Target, a sequence from bacterial polyribonucleotide nucleotidyltransferase: MDFGACVEILPGTEGLLHISQIAEERIANVTDVLKEGDELAVKVIEVDKTGRIRLSRKEVLIAQKAAKS

Starting nanobody, numbered sequentially along its chain: QVQLVESGGGLVQAGGSLRLSCAASRSISHFLVMGWYRQAPGKQRELVADIFSSGRLPYADSVKGRFTIARDNAKNTAYLQMNSLKPEDTAVYYCNADTGDPYEPPLWGQGTQVTVSS

Here is the predicted structure of the unmutated complex.
């Protein structure tokens, strides 16, 4: 069972999208929401000291809902 | 509590090979990336290789063609095969694993010494 996804944000560069950051609701399985090769909007939360890029789709969805209201 | 334990380091002559192992105390399917870093005396820790859950395998330029990273989910272990070793590869090698959770830092092993003699 996957606990997240690696998302290509630039050619040759991937960020880490943890299952907790995929949606506002709890996700039982990553593959219920995301499929390999999907294009999705994500926000970069952090680039840590090791150069790992941490992403959030949840924050994008929250911002989109706030913009619609 | 998840722990990472490195093994397989040691003393080897230049041109030789070593295989490092990084065993996790629970399933490595929880990690979006595992990798190996190294630090020689007086230098900053540097990336050697990462293995992303997507299958992407970034290597440092200095090790490309000589080192191969792999993971075995069934054994909860990541491996670094080091071939054609050079004295410049001498360092403490650290295993690293990252769930990708923005609120949890990456996990680090305690390190294993690799010494390459000329």

The site is a set of target strands and adjoining loops. It offers nonpolar surface at F3, C6, L16 and I45, acidic side chains at E14, E46 and D48, and the basic pair R52 and R54, with H18 nearby. All structures and outcomes here are computed, with each effect based on a model's assessment of the interface and none on measurement.

At the start, the binder's CDR1 covers target F3 and L16, while CDR2 lies along C6 and E14. Binder D50 and D98 form salt bridges with target R52, and Y37 and N96 hydrogen-bond to it. In CDR3, D98 also pairs with target R54, and D101 and P102 reach H18, Q21 and I45. Every substitution is made in the binder, on the best design so far.

Trial 1 combines D50→Y and S53→F, both in CDR2, and predicted binding is reduced. D50 pairs with target R52, whereas S53 only grazes target C6. The variant cannot be placed reliably, so its contacts are unknown. Losing the charge and adding bulky rings are both plausible causes. The starting design stays.

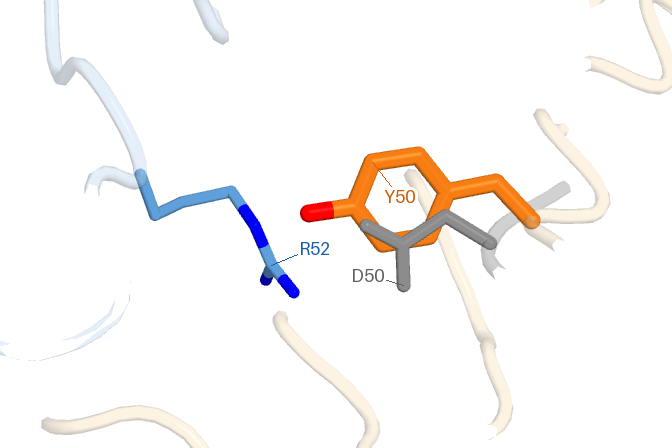
D50→Y beside target R52, with the old side chain in gray, the new one in orange and target residues in blue. Throughout, dashed lines are the polar contacts of just the one model drawn; only those that persist from model to model count as bonds in the text.

Trial 2 makes F52→I in CDR2 and D98→S in CDR3. Predicted binding is greatly reduced. The F52 ring ordinarily spans target C6, E14 and L16, and D98 attracts both target arginines despite sitting near the like charge of D48. Isoleucine lacks the flat face and serine the charge, but with no dependable pose neither can be singled out. Both are dropped.

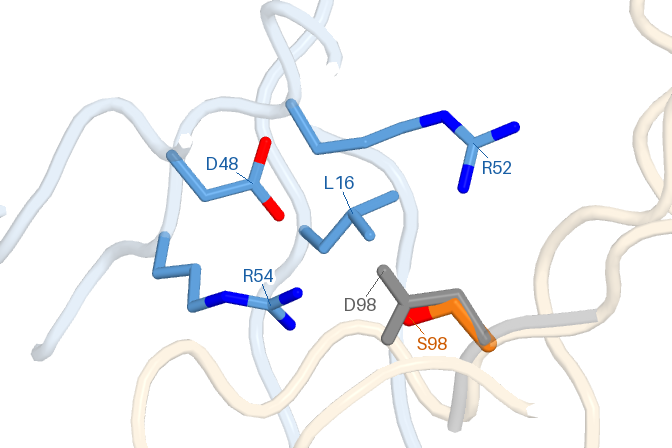
D98→S overlaid on the earlier design's pose, with target L16, D48, R52 and R54.

Trial 3 pairs H30→S in CDR1 with R56→H in CDR2, leaving predicted binding essentially unchanged. Serine still touches target F3. Histidine preserves the hydrogen bond to the target G12 backbone and the contact with E14, though it no longer rests against G12. Neither original side chain appears essential, but the starting design remains the best so far.

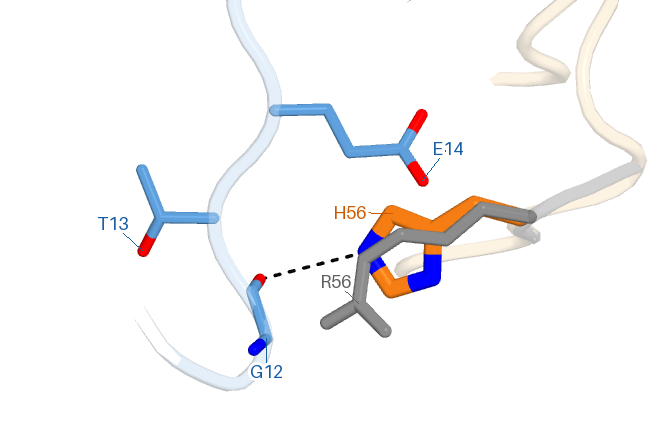
R56→H near target G12, T13 and E14.

Trial 4 introduces H30→V in CDR1 and D101→L in CDR3, and predicted binding is greatly improved. The partners are still target F3 and H18, but each ring now meets a nonpolar side chain. Leucine may also avoid the cost of partly burying an acid. Binder Y103 joins the interface, leaning on target E46 and hydrogen-bonding to it and to the I45 backbone, while binder L32 loses touch with A5. The credit cannot be divided, and both substitutions are carried forward.

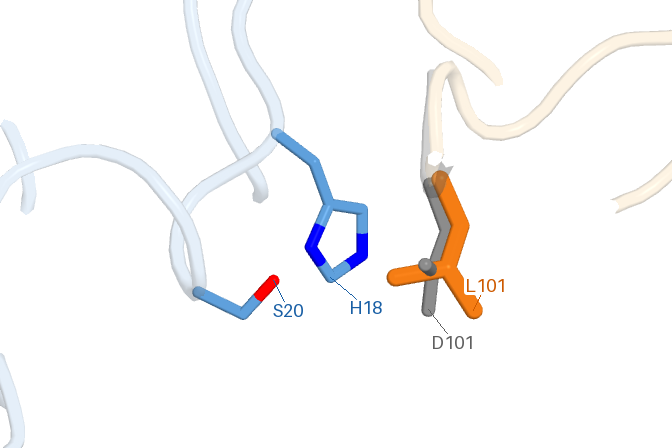
D101→L beside target H18 and S20.

With D50→Q and L101→E in trial 5, predicted binding is sharply reduced. Neutral glutamine gives up the salt bridge and only brushes target R52. Glutamate still lies against target H18, but returns an acid to the place leucine occupied. Either change could be costly, and neither is kept.

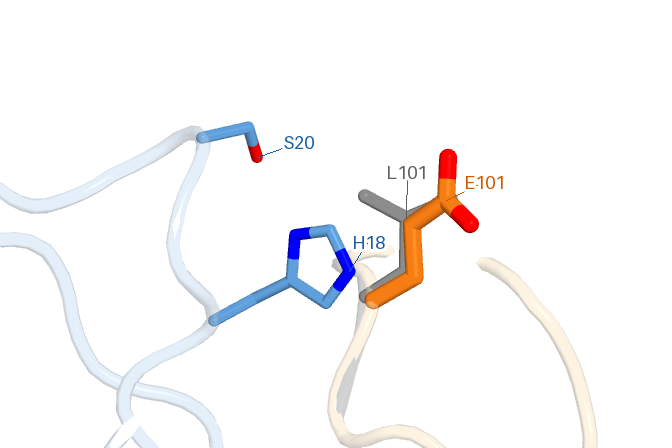
L101→E beside target H18 and S20.

Trial 6 tests F52→L with G100→R in CDR3, and predicted binding is again greatly reduced. The model finds no trustworthy arrangement for the complex. Leucine removes the aromatic cover over target C6, E14 and L16. G100 just skims target L16, H18 and R54, so arginine there might crowd the surface or repel R54. The trial 4 design stands.

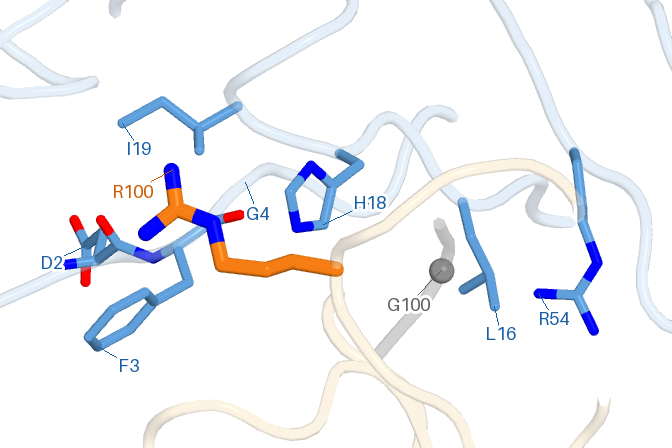
G100→R overlaid on the earlier design's pose, with target residues including L16, H18 and R54.

Trial 7 brings S29→R in CDR1 together with Y103→F. The pair reduces predicted binding. Position 29 exchanges a faint contact with target F3 for an equally faint one with D2. Phenylalanine keeps the packing and the main-chain hydrogen bond with target E46, but has no hydroxyl to offer the I45 backbone. That loss may contribute, although the arginine could too. Both are discarded.

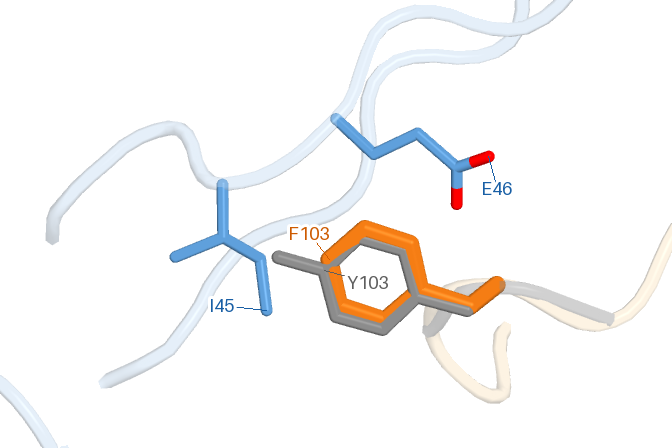
Y103→F beside target I45 and E46.

In trial 8, R56→H accompanies P106→G in CDR3, and predicted binding is improved. Histidine retains arginine's contacts with target G12 and E14. Proline sits at the fringe of target D48, T50, R52 and R54, whereas glycine grazes only R54. The salt bridge from binder D98 to R52 disappears, as does the bond from Y103 to the I45 backbone, so the contacts do not explain the gain. Glycine may let the loop settle more comfortably, though it is not tested alone. Both substitutions join the best design so far.

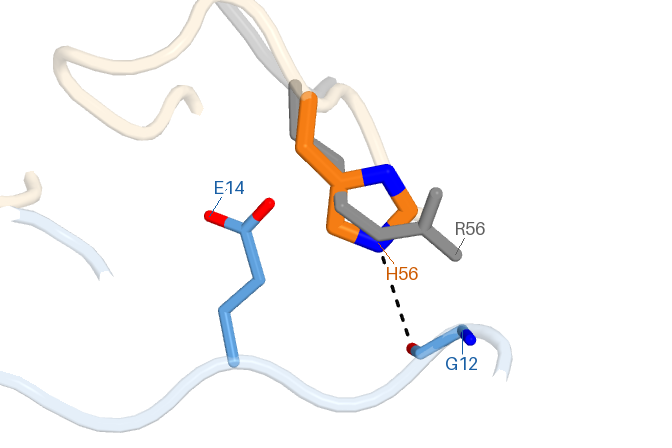
R56→H beside target G12 and E14.

Trial 9 applies D50→N and D98→S, which greatly reduce predicted binding. Asparagine hydrogen-bonds to target R52 and serine to R54, each replacing a salt bridge. Serine also gives up contact with target L16. Neither relief from the nearby D48 charge nor a new bond from the binder's L101 backbone to R54 compensates. This suggests that the arginine pair favors charged partners over neutral ones. The aspartates stay.

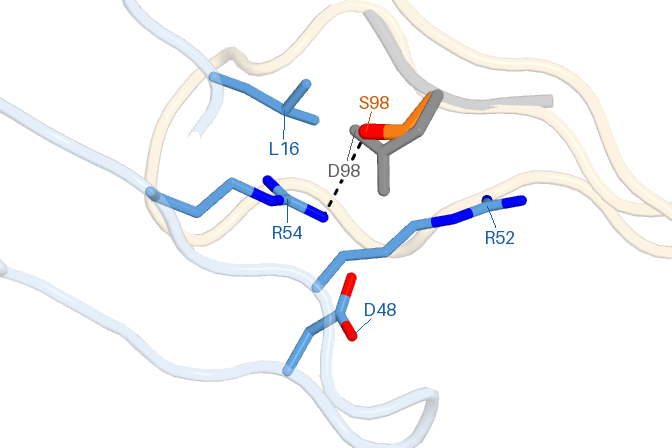
D98→S among target L16, D48, R52 and R54.

For D50→T and G106→D in trial 10, predicted binding is much reduced. Threonine makes no lasting contact with the target. D106 pairs with target R52 but comes close to the negative D48. Binder D98 regains R52 and Y103 regains its bond to I45, while H56 loses its hold on G12 and E14, and the E104 backbone lets go of R54. An acid approaching R52 from elsewhere seems a poor replacement for D50, and the pair is dropped.

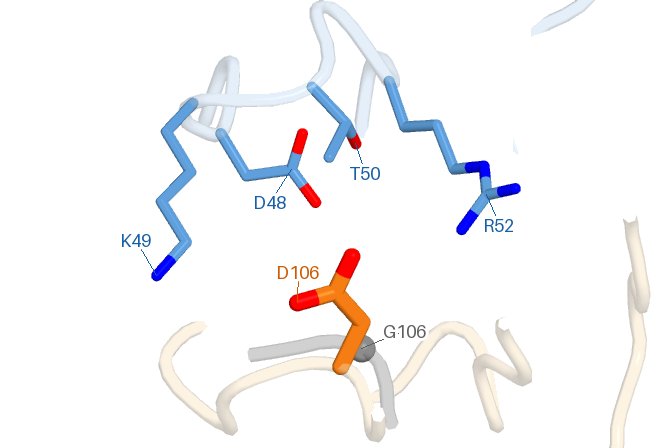
G106→D near target D48, K49, T50 and R52.

Trial 11 makes D50→E and L101→F, and predicted binding is greatly reduced. Glutamate keeps the salt bridge with target R52, phenylalanine still meets H18, and binder D98 even adds a bridge to R52. The contacts offer no explanation. The longer acid or the larger ring may simply fit less well, so conserving chemical class is no guarantee. The trial 8 design remains the best so far.

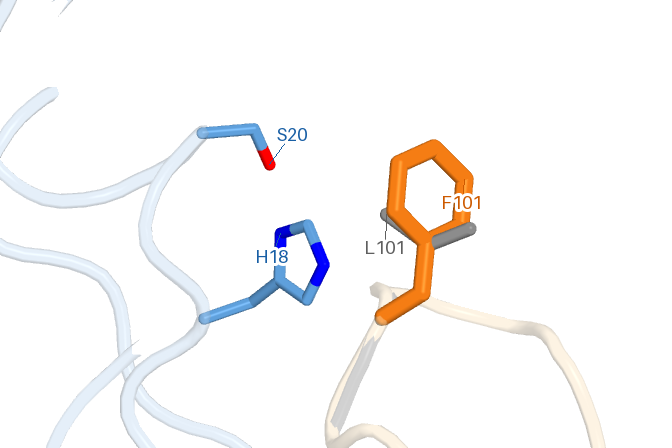
L101→F beside target H18 and S20.

Trial 12 couples H56→Y with Y103→V. Predicted binding is strongly reduced. Y56 reproduces histidine's contacts with target G12 and E14. V103 keeps the main-chain hydrogen bond to target E46 but no longer lies against that residue, making the missing ring a reasonable suspect. New contacts from binder S53 to target M1 and from D98 to R52 do not rescue the variant, which is set aside.

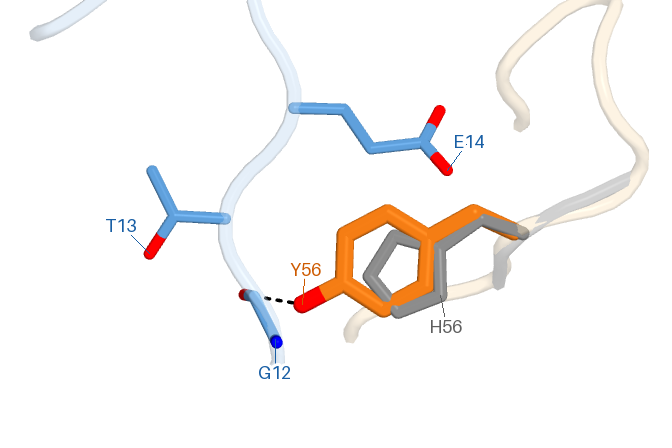
H56→Y near target G12, T13 and E14.

Trial 13 places tryptophan in CDR2 and CDR3 through F52→W and E104→W, and predicted binding is greatly reduced. W52 covers the same patch as phenylalanine plus target G15, while W104 loses the main-chain hydrogen bond to target R54. Binder S54 gains contact with C6, but H56 loses its bond to G12, and D98 trades L16 for R52. The larger rings may be displacing their neighbors. Neither is retained.

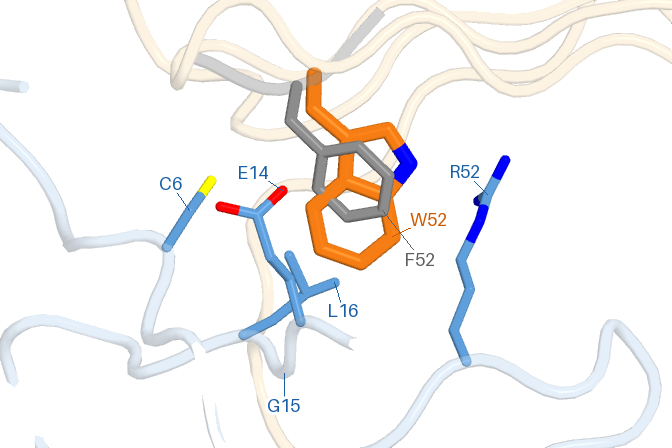
F52→W among target C6, E14, G15, L16 and R52.

Trial 14 changes CDR1 with S29→D and V30→I, and predicted binding is about unchanged. Aspartate makes fuller contact with target F3 than serine does, and isoleucine rests on that ring as valine does. This edge of the interface appears tolerant, but the extra contact brings no clear benefit. S29 and V30 stay.

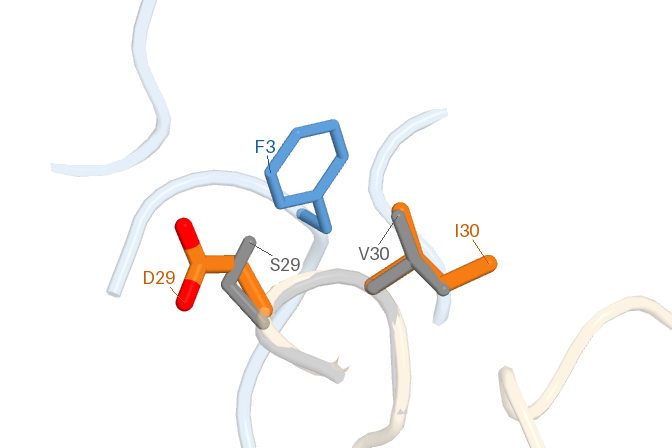
V30→I and S29→D beside target F3.

In trial 15, N96→Y and L101→T, both in CDR3, reduce predicted binding. The substitutions swap contact types in opposite directions. Position 96 goes from hydrogen-bonding with target R52 to lying against it, and position 101 goes from lying against target H18 to hydrogen-bonding with it. R52 may prefer the small polar partner, or H18 the nonpolar one, or both. The pair is not kept.

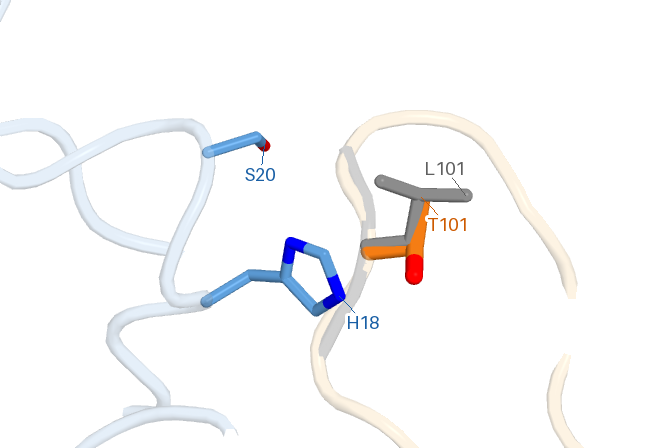
L101→T beside target H18 and S20.

Trial 16 combines D50→M with N96→S, and predicted binding is greatly reduced. Both original residues engage target R52, through a salt bridge and a hydrogen bond respectively. Methionine has no charge, and serine has less reach than asparagine. R52 may be left poorly satisfied, but the modelled complex is too uncertain to show this. Both are dropped.

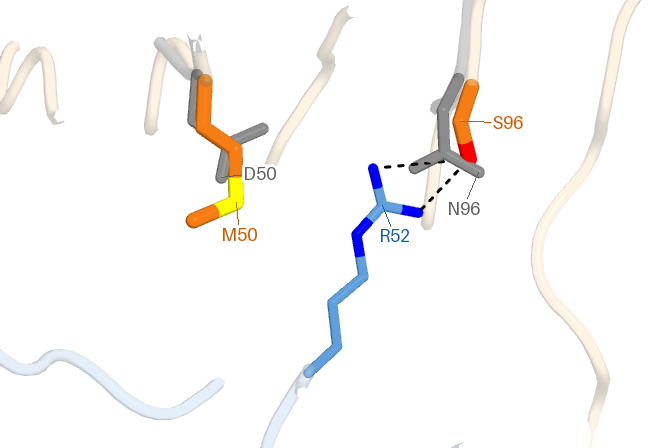
N96→S and D50→M around target R52.

Trial 17 makes S53→N in CDR2 and P102→L in CDR3. Predicted binding is improved. Where serine only brushes target C6, asparagine hydrogen-bonds to the G4 backbone. Leucine keeps proline's contacts with target Q21 and I45 and extends to R54, and binder Y103 now settles against I45 too. The added polar bond and the broader packing could each help, and both substitutions are carried forward.

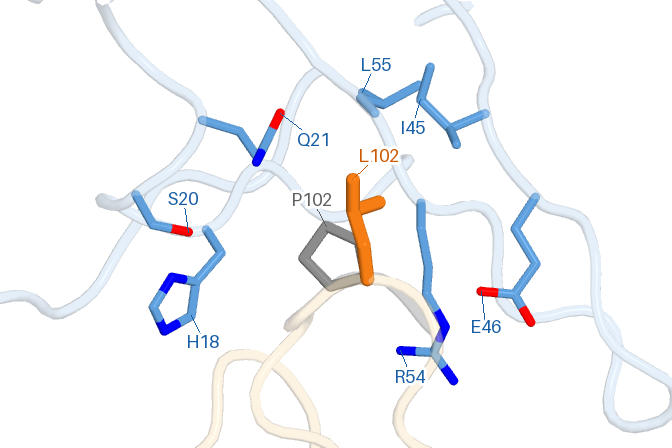
P102→L among target residues including Q21, I45 and R54.

With N53→W and E104→Y in trial 18, predicted binding is greatly reduced. Tryptophan exchanges the bond to the target G4 backbone for contact with M1. Tyrosine loses the main-chain bond to target R54, as tryptophan does at this position in trial 13, hinting that a ring here disturbs the loop. Binder Y37 gains a bond to the T50 backbone and S54 touches C6, but these do not compensate. Neither substitution is kept.

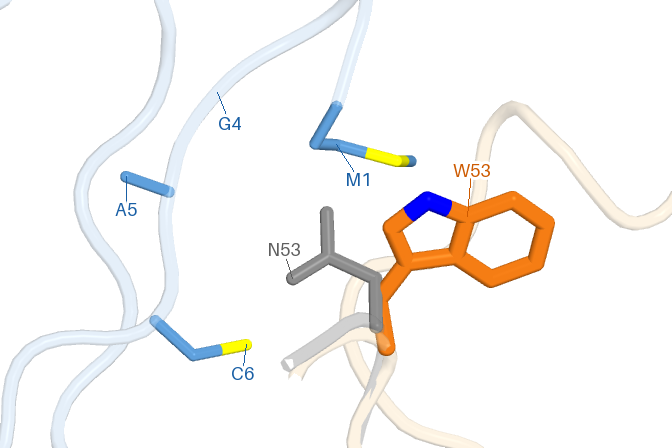
N53→W near target M1, G4, A5 and C6.

The best design overall comes from trial 17. It carries H30→V, S53→N, R56→H, D101→L, P102→L and P106→G, and has a confidently modelled interface with predicted binding greatly improved over the start.

Final sequence: QVQLVESGGGLVQAGGSLRLSCAASRSISVFLVMGWYRQAPGKQRELVADIFNSGHLPYADSVKGRFTIARDNAKNTAYLQMNSLKPEDTAVYYCNADTGLLYEPGLWGQGTQVTVSS

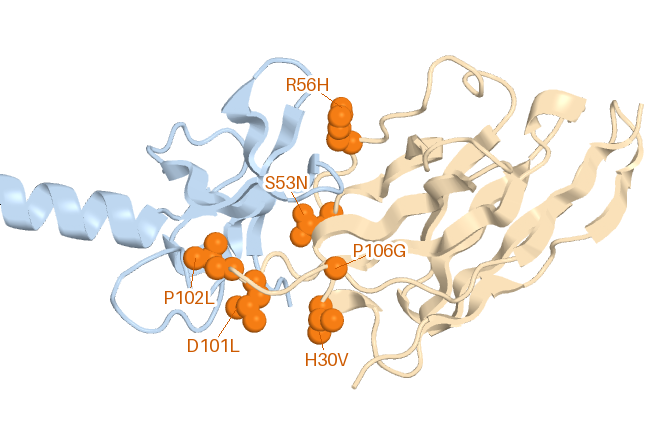
The final complex, with the target in pale blue, the binder in pale orange and side chains that differ from the start as orange spheres.

The predictions favor a binder that meets the target's arginines with short acids: D50 for R52, supported by a hydrogen bond from N96, and D98 for R54. Every variant replacing either aspartate fares worse, even with glutamate at 50, although each also carries another substitution. Beside this charged center, the favored residue over target C6, E14 and L16 is F52, with binder L32 and V33 also covering L16.

Toward the edges, the predictions favor medium-sized nonpolar side chains: V30 against target F3, L101 against H18, and L102 across Q21, I45 and R54. Binder Y103 supplies a ring against target I45, and the main chain at 103 and 104 bonds to E46 and R54, with flexible glycine nearby at 106. In CDR2, small polar residues suit the surface, with N53 bonding to the target G4 backbone and S54 to E14. Binder positions 30 and 56 allow some variety.

The changes to avoid, by these predictions, are neutralizing or lengthening the acid at 50, removing the acid at 98, resizing F52, shrinking Y103, and placing large rings at 53 or 104. Extra contacts with the target do not appear to make up for disturbing these positions.